Designing a minibinder against a YceI-like protein

The target is a lipid/polyisoprenoid-binding YceI-like domain-containing protein from Bacteroidota. Its binding site is made largely of loops, with contributions from strands and a helix.

Target sequence: MKYTLLFLSVLLCNLTTYSQNVNSSKSKVEFEISNFRVNTVEGFFNEMTGNVIFDEDDLSSSKFDVCISTSTVNTGNEKRDDHLKNEDFFDVEKYPKICFISNEIIKDGDKFIAKGKLMAHGVTKNTNIYFIKNSDSLSGEMKINRLDFDIGKDTGTFTVGDEVNIKIFCFLNNE

Starting binder, 68 residues: GEAERMARLEKVAEKVAARVKAAEPKEDEMEAFIRSAIAEELRAAGDDGDDPENITQVLRFLPKFLPQ

Co-folded model of the target and the binder:
């Protein structure tokens, strides 16, 4: 009798905090990069998978562990997309995923910062994602330098810019 | 008119792209090579090789002939 009540109490405590799966069909990562200085190439990745735990009132319990599939790169140009999948850029056969794992989530005014590790193209870097919570989603922004990840390292920054502007749309399944 | 100017500038971009493919400049020399080639080809076509609008428009045409 005593142990049954303790067991139920522990089980009930665990039910309240852990059911936020990524909605793979709605979620995406958008990016922008310059081309010959004056052009902007826009693209996206999807097939986002992983787990998101986000509690505004308990940031220490919050964690992002998400990936996108590199083979889903889409810039609206089939020849460019095929080139981006090759070993010169994303090398999707060797590096099928780009992932972010948070170490710490903090509040920054009206927004939040996810401090963590971005893993792309076999390189891991400490990276911050600045985000807001919407009703069913998290909307994030970050900037990276593609050359820090050896992405397109043989292509100069005039031809393809080094600064990548990234928007993240992480939709969560209703629970 | 403007359509004729755009066709001329597109032809300049095609010629610049061909020069890039033939010369295979090093990546740290690519911008200088392309800008010099643009100025030369614009002047050869009877345009102002230093006109920023012409240069910008040639750069906008380059991806058509010199994909990344």

All structures and binding changes here are computed by a model that judges predicted interfaces; none is measured.

At the start, the binder's helix 2 meets target R37, T155, G156 and F158. Helix 3 lies against target F36, V38, N39 and F158, and the tail loop also reaches F36. Each variant is built from and compared with the template, the best design so far. Edited positions always belong to the binder.

1. Suppose I to T at position 34, R to K at 35 and L to A at 62 were introduced. What would happen to binding? Prediction: it would probably weaken greatly. Binder I34 rests on target F36 and F158, and binder L62 on F36, while binder R35 only grazes the target. The variant cannot be placed reliably, perhaps because polar threonine and small alanine cover those rings poorly.

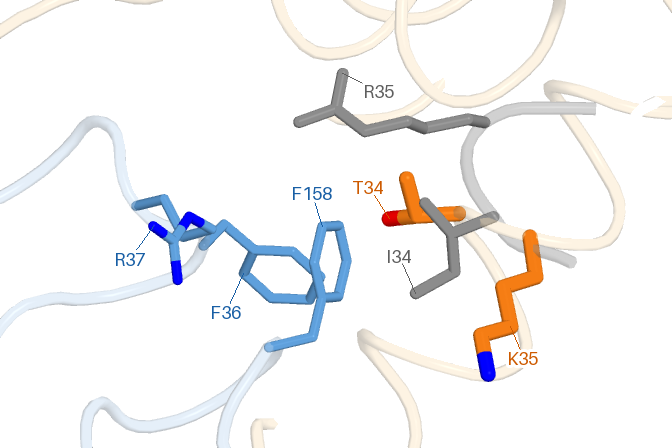
I to T at 34 and R to K at 35 beside target F36, R37 and F158, with old side chains gray, new ones orange and target residues blue. Dashes in these pictures mark polar contacts in a single prediction; a bond that most other predictions lack is treated as absent in the text.

2. Would a variant with R to L at position 35, L to Y at 62 and Q to R at 68 bind better or worse than the template? Prediction: far worse. No dependable bound structure emerges. Tyrosine may bring an unwelcome hydroxyl to the contact with target F36, and arginine adds positive charge at the tail, near target R80. Neither explanation is tested separately.

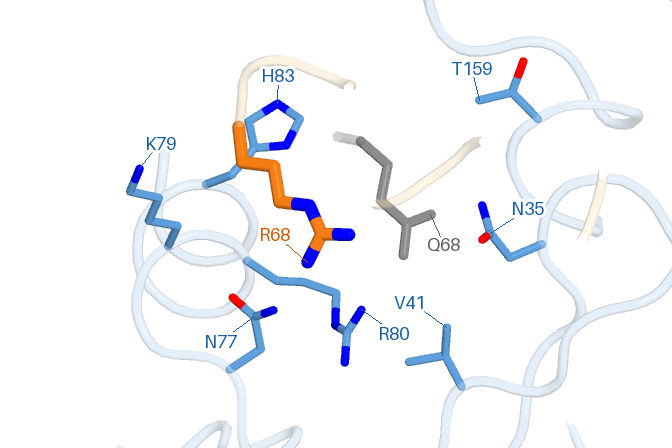
Q to R at 68, overlaid on the template's pose, near target N35, K79, R80 and H83.

3. Is the combination of L to W at position 59, R to Q at 60 and L to F at 66 beneficial, detrimental or neutral? Prediction: strongly detrimental. Binder L59 in helix 3 sits against target V38 and F158, and binder L66 in the tail against F36. The variant's placement is uncertain, but larger rings may not fit where these leucines do.

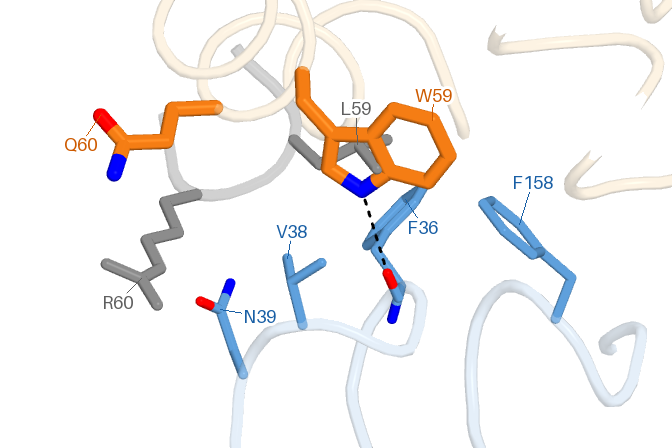
L to W at 59 and R to Q at 60, with target F36, V38, N39 and F158.

4. Is there any binding benefit from E to G at position 27, R to E at 35 and R to K at 60? Prediction: none; the set is a liability. Binder E27 lies against target T155 and hydrogen-bonds to the G156 backbone, whereas glycine merely brushes G156. Binder E35 gains a salt bridge to target R37, and position 60 remains peripheral. The new charge pair seems insufficient to offset the lost side chain, and glycine may also loosen helix 2.

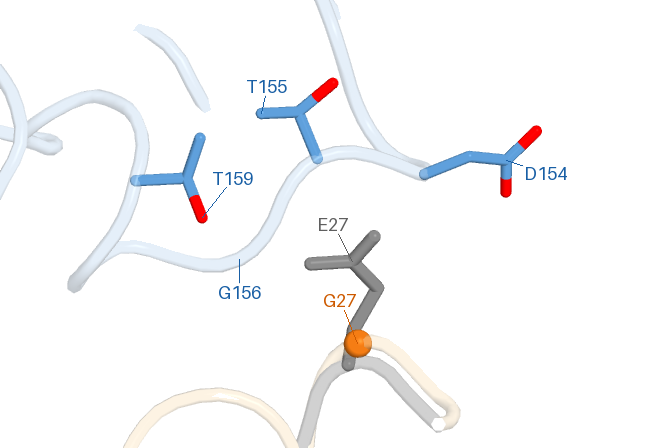
E to G at 27, with target D154, T155, G156 and T159.

5. Do E to R at position 27, R to F at 60 and L to R at 66 leave binding intact? Prediction: no, they impair it severely. The model finds no convincing complex. Replacing binder L66 puts a charge where a nonpolar side chain meets target F36, a plausible cost, though the other edits may contribute.

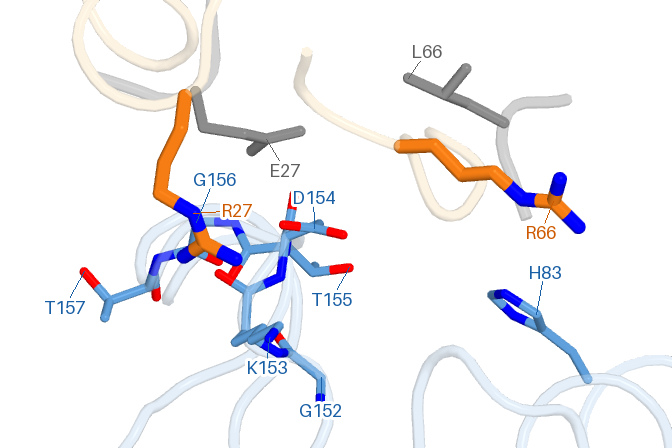
E to R at 27 and L to R at 66, overlaid on the template's pose, with target H83 and K153 to T157.

6. How would you characterise the effect of E to T at position 27, E to Y at 31 and P to R at 63? Prediction: very unfavourable; binding suffers. Binder E31 forms a salt bridge with target R37 and leans on F158, while binder P63 touches F36. No reliable pose remains. Tyrosine cannot supply the negative charge, which may explain part of the loss.

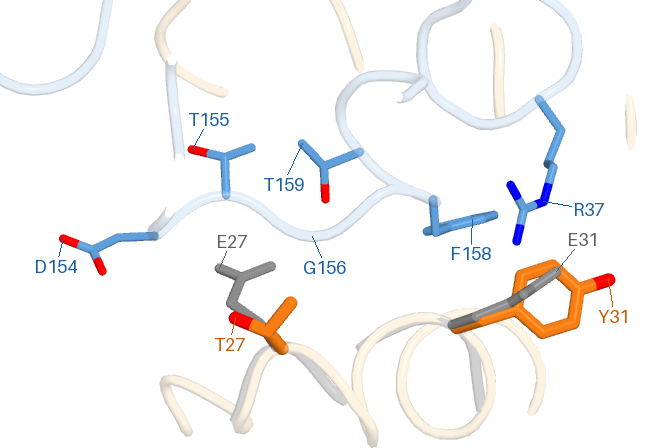
E to Y at 31 and E to T at 27, overlaid on the template's pose, with target R37, T155, G156 and F158.

7. Suppose the binder received E to D at position 31, I to F at 34 and R to A at 60. How would binding respond? Prediction: it would probably fall sharply. The bound arrangement is unresolved. Aspartate keeps the charge but may be too short for target R37, and phenylalanine may crowd target F36 and F158.

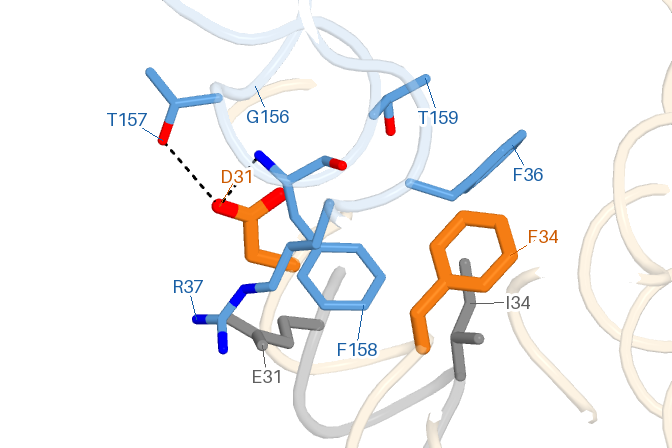
E to D at 31 and I to F at 34, with target F36, R37 and F158.

8. Would R to K at position 60 with Q to Y at 68 bind better or worse than the template? Prediction: better. Binder Q68 only skims the target. Y68 settles against target H83, T155, T159 and V160, with backbone hydrogen bonds to target N35 and R80. Neighbouring binder P67 now meets target K79 and R80 and makes a backbone hydrogen bond to H83. Binder K60 stays peripheral, so the contacts suggest that the ring anchors the tail, although the edits come together. Both enter the template.

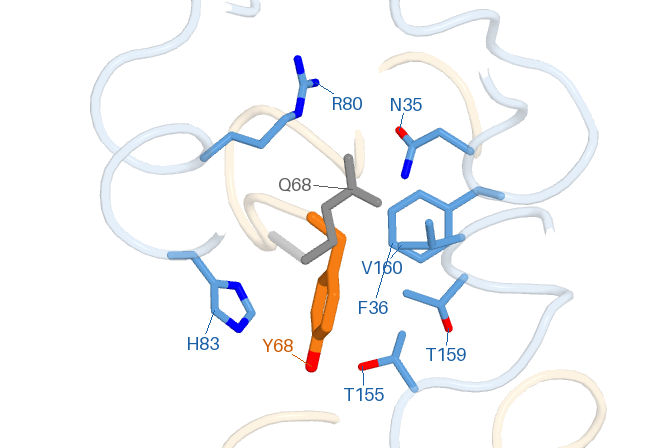
Q to Y at 68, with target N35, R80, H83, T155, T159 and V160.

9. Which label fits E to Q at position 31 with L to F at 59: beneficial, detrimental or neutral? Prediction: highly detrimental. Binder Q31 still touches target F158 but loses the salt bridge to R37. Binder F59 adds contacts with target F36 and F158, while binder I34 loses F158. The extra ring contacts apparently cannot make up for the missing charge, and may displace a neighbour.

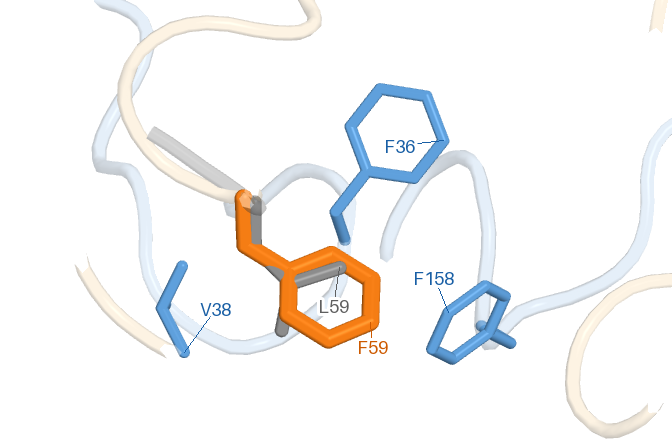
L to F at 59, with target F36, V38 and F158.

10. Does binding gain anything from A to P at position 39 and Y to F at 68? Prediction: no, it loses. Binder position 39 makes no lasting contact with the target before or after. Binder F68 keeps only target V160, losing the tyrosine's other contacts and backbone hydrogen bonds. The missing hydroxyl may matter, but proline could also distort helix 2.

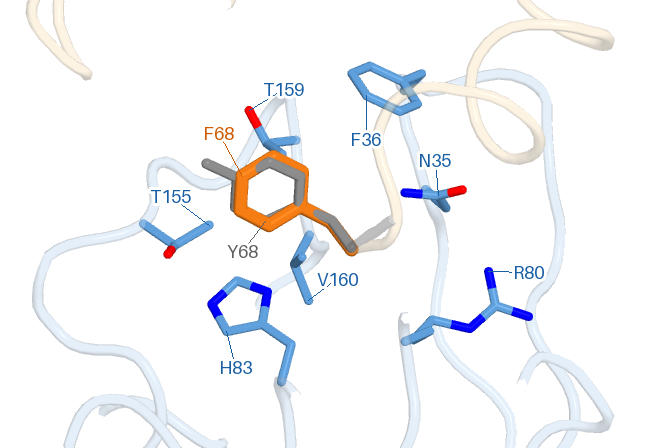
Y to F at 68, with target N35, R80, H83, T155, T159 and V160.

11. Does binding survive E to K at position 27, G to P at 49 and L to F at 62? Prediction: yes, and it improves. Binder K27 keeps the glutamate's contacts with target D154 and G156 and adds a hydrogen bond to the K153 backbone. A positive charge plausibly suits the vicinity of acidic D154. Binder F62 still meets target F36, now ring against ring, and binder Y68 reaches F36 too, while binder P63 shifts from F36 to N39. Binder P49 lies in a loop outside the interface. The credit cannot be divided, and all three edits are carried forward.

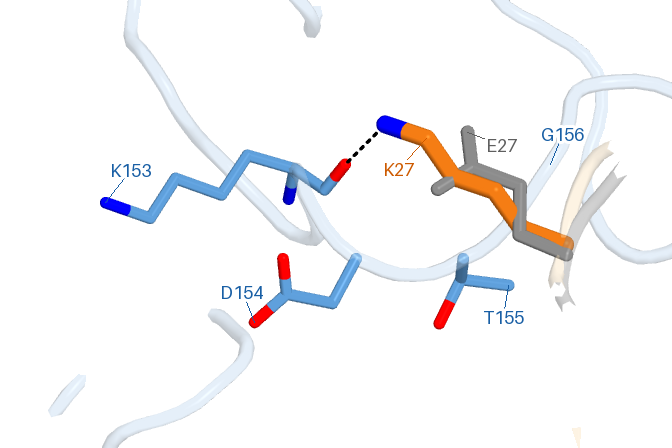
E to K at 27, with target K153, D154, T155 and G156.

12. What is the effect of T to I at position 56, F to L at 62 and Y to F at 68? Prediction: unfavourable; binding suffers. Binder I56 has only a faint contact with target V38, where threonine sits snugly. Binder L62 still touches target F36, and binder P63 returns to it from N39. Binder F68 trades target F36 for F89 but keeps its backbone hydrogen bonds, so these do not require the hydroxyl. The small rearrangements reveal no single cause.

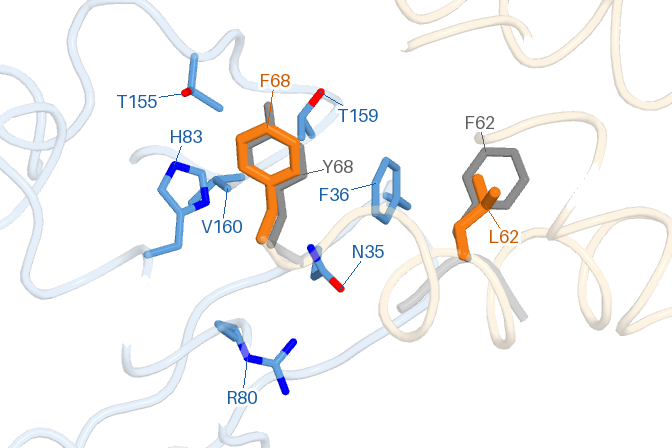
Y to F at 68 and F to L at 62, with target F36, H83, T155 and V160.

13. Suppose E to L at position 31, K to T at 60 and Y to H at 68 were made. What would become of binding? Prediction: it would likely weaken drastically. The variant has no trustworthy placement. Leucine cannot pair with target R37, threonine may fall short of V38, which binder K60 now contacts, and histidine offers the tail a smaller, more polar ring.

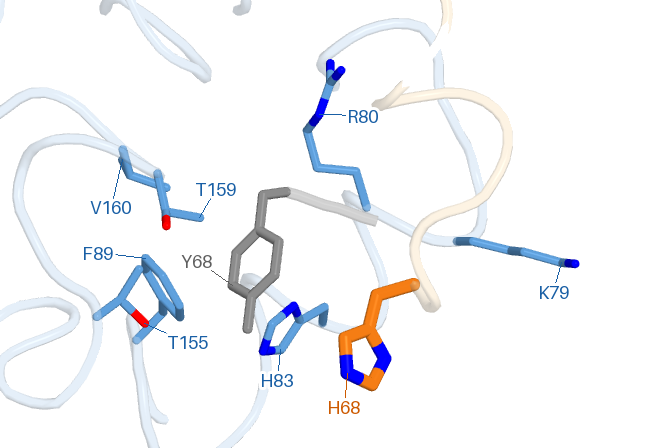
Y to H at 68, overlaid on the template's pose, with target R80, H83, F89 and V160.

14. Would a variant with A to E at position 18, I to V at 34 and V to T at 58 bind better or worse than the template? Prediction: better. Binder V34 keeps target F158 but gives up F36, and binder M30 comes into contact with F158. The smaller side chain may let helix 2 settle differently around that ring. Binder E18 in helix 1 and T58 in helix 3 make no consistent target contact, so any contribution from them is unexplained. All three join the template.

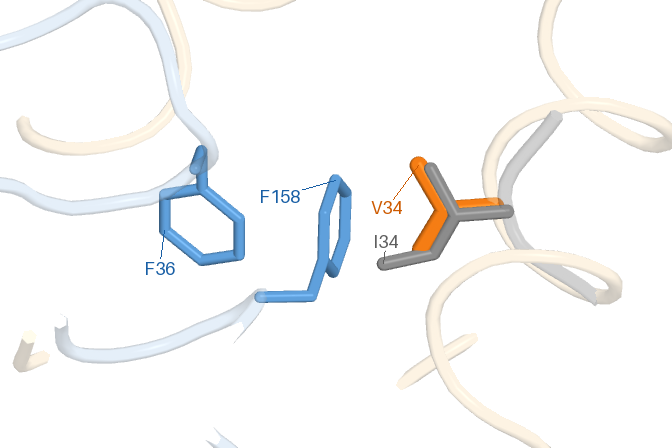
I to V at 34, with target F36 and F158.

15. Are V to I at position 34, L to S at 59 and P to E at 67 together beneficial, detrimental or neutral? Prediction: severely detrimental. The model cannot settle on a complex. Earlier templates tolerate isoleucine at 34, so suspicion falls on the other edits. Serine removes nonpolar bulk beside target V38 and F158, and losing proline may loosen the tail at target K79 and H83.

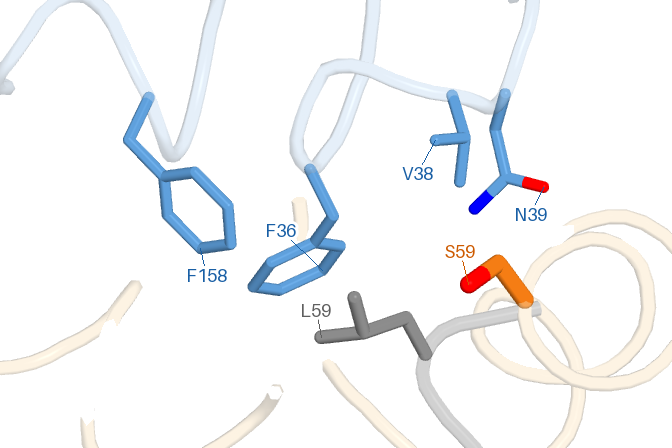
L to S at 59, with target F36, V38, N39 and F158.

16. Is there a binding benefit from R to K at position 35, F to M at 62 and L to Q at 66? Prediction: none; they are a major liability. No credible pose is found. Lysine keeps a positive charge near target R37, while both other edits alter side chains covering target F36. Losing a ring and adding a polar amide there could undo that patch.

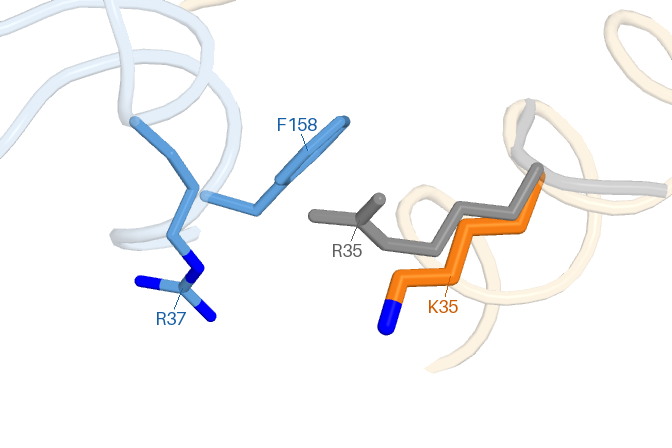
R to K at 35, overlaid on the template's pose, with target R37 and F158.

17. Do M to L at position 30 and E to Q at 31 preserve binding? Prediction: no, they impair it greatly. Both binder positions still touch target F158, but the salt bridge to R37 disappears. Glutamine is nearly glutamate's shape without its charge, so this variant, like variant 9, points to the charge, though neither changes it alone.

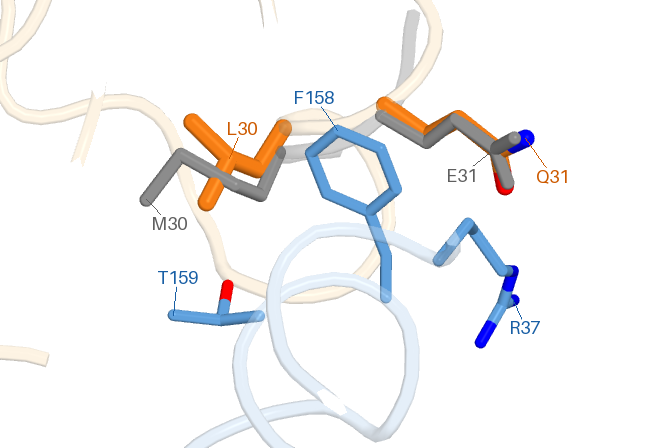
E to Q at 31 and M to L at 30, with target R37, F158 and T159.

18. How would you describe the effect of R to H at position 35, L to A at 59 and F to I at 62? Prediction: very unfavourable. The complex cannot be modelled with confidence. Histidine might ease repulsion from target R37, but alanine and isoleucine shrink the surfaces facing target V38, F158 and F36, which probably costs more.

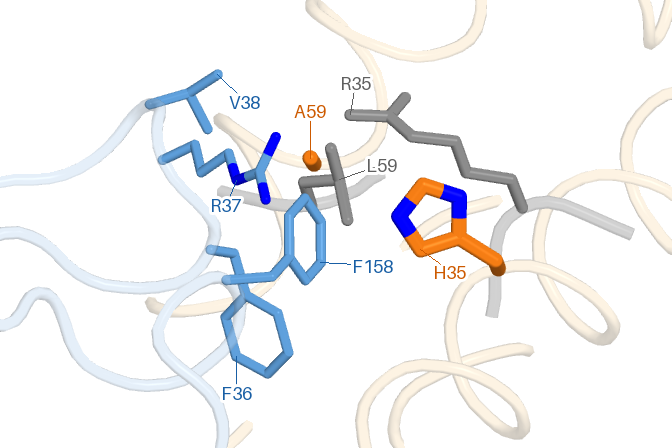
L to A at 59 and R to H at 35, with target F36, R37, V38 and F158.

The best design overall is variant 14, which also carries the edits of variants 8 and 11. Its interface is modelled with confidence, and it is predicted to bind far better than the start.

Final sequence: GEAERMARLEKVAEKVAERVKAAEPKKDEMEAFVRSAIAEELRAAGDDPDDPENITQTLKFFPKFLPY

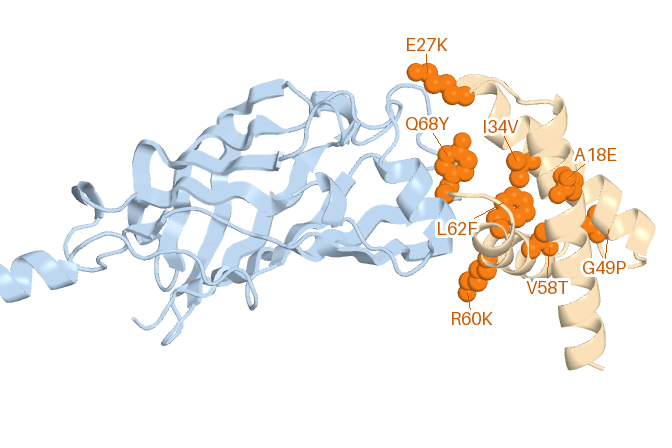
The final complex, with the target pale blue, the binder pale orange and side chains that differ from the start as orange spheres.

What does this target want from a binder? Since edits come in groups, each preference is an inference. The predictions favor glutamate at binder position 31 to pair with target R37, and leucine at 59 against target V38 and F158. Every variant replacing either fares far worse. They favor nonpolar cover on both target rings: methionine at 30 and valine at 34 for F158, and phenylalanine at 62 and leucine at 66 for F36. At the edges, they favor lysine at 27 beside target K153 and D154, threonine at 56 and lysine at 60 against V38, and proline at 67 followed by tyrosine at 68 to seat the tail around target H83.

The predictions argue against neutralising or shortening the side chain at 31, making 59 larger or smaller, putting polar groups at 62 or 66, and removing the side chain at 27. Even the apparent repulsion between binder R35 and target R37 offers no easy gain, as no variant that changes position 35 is predicted to bind better.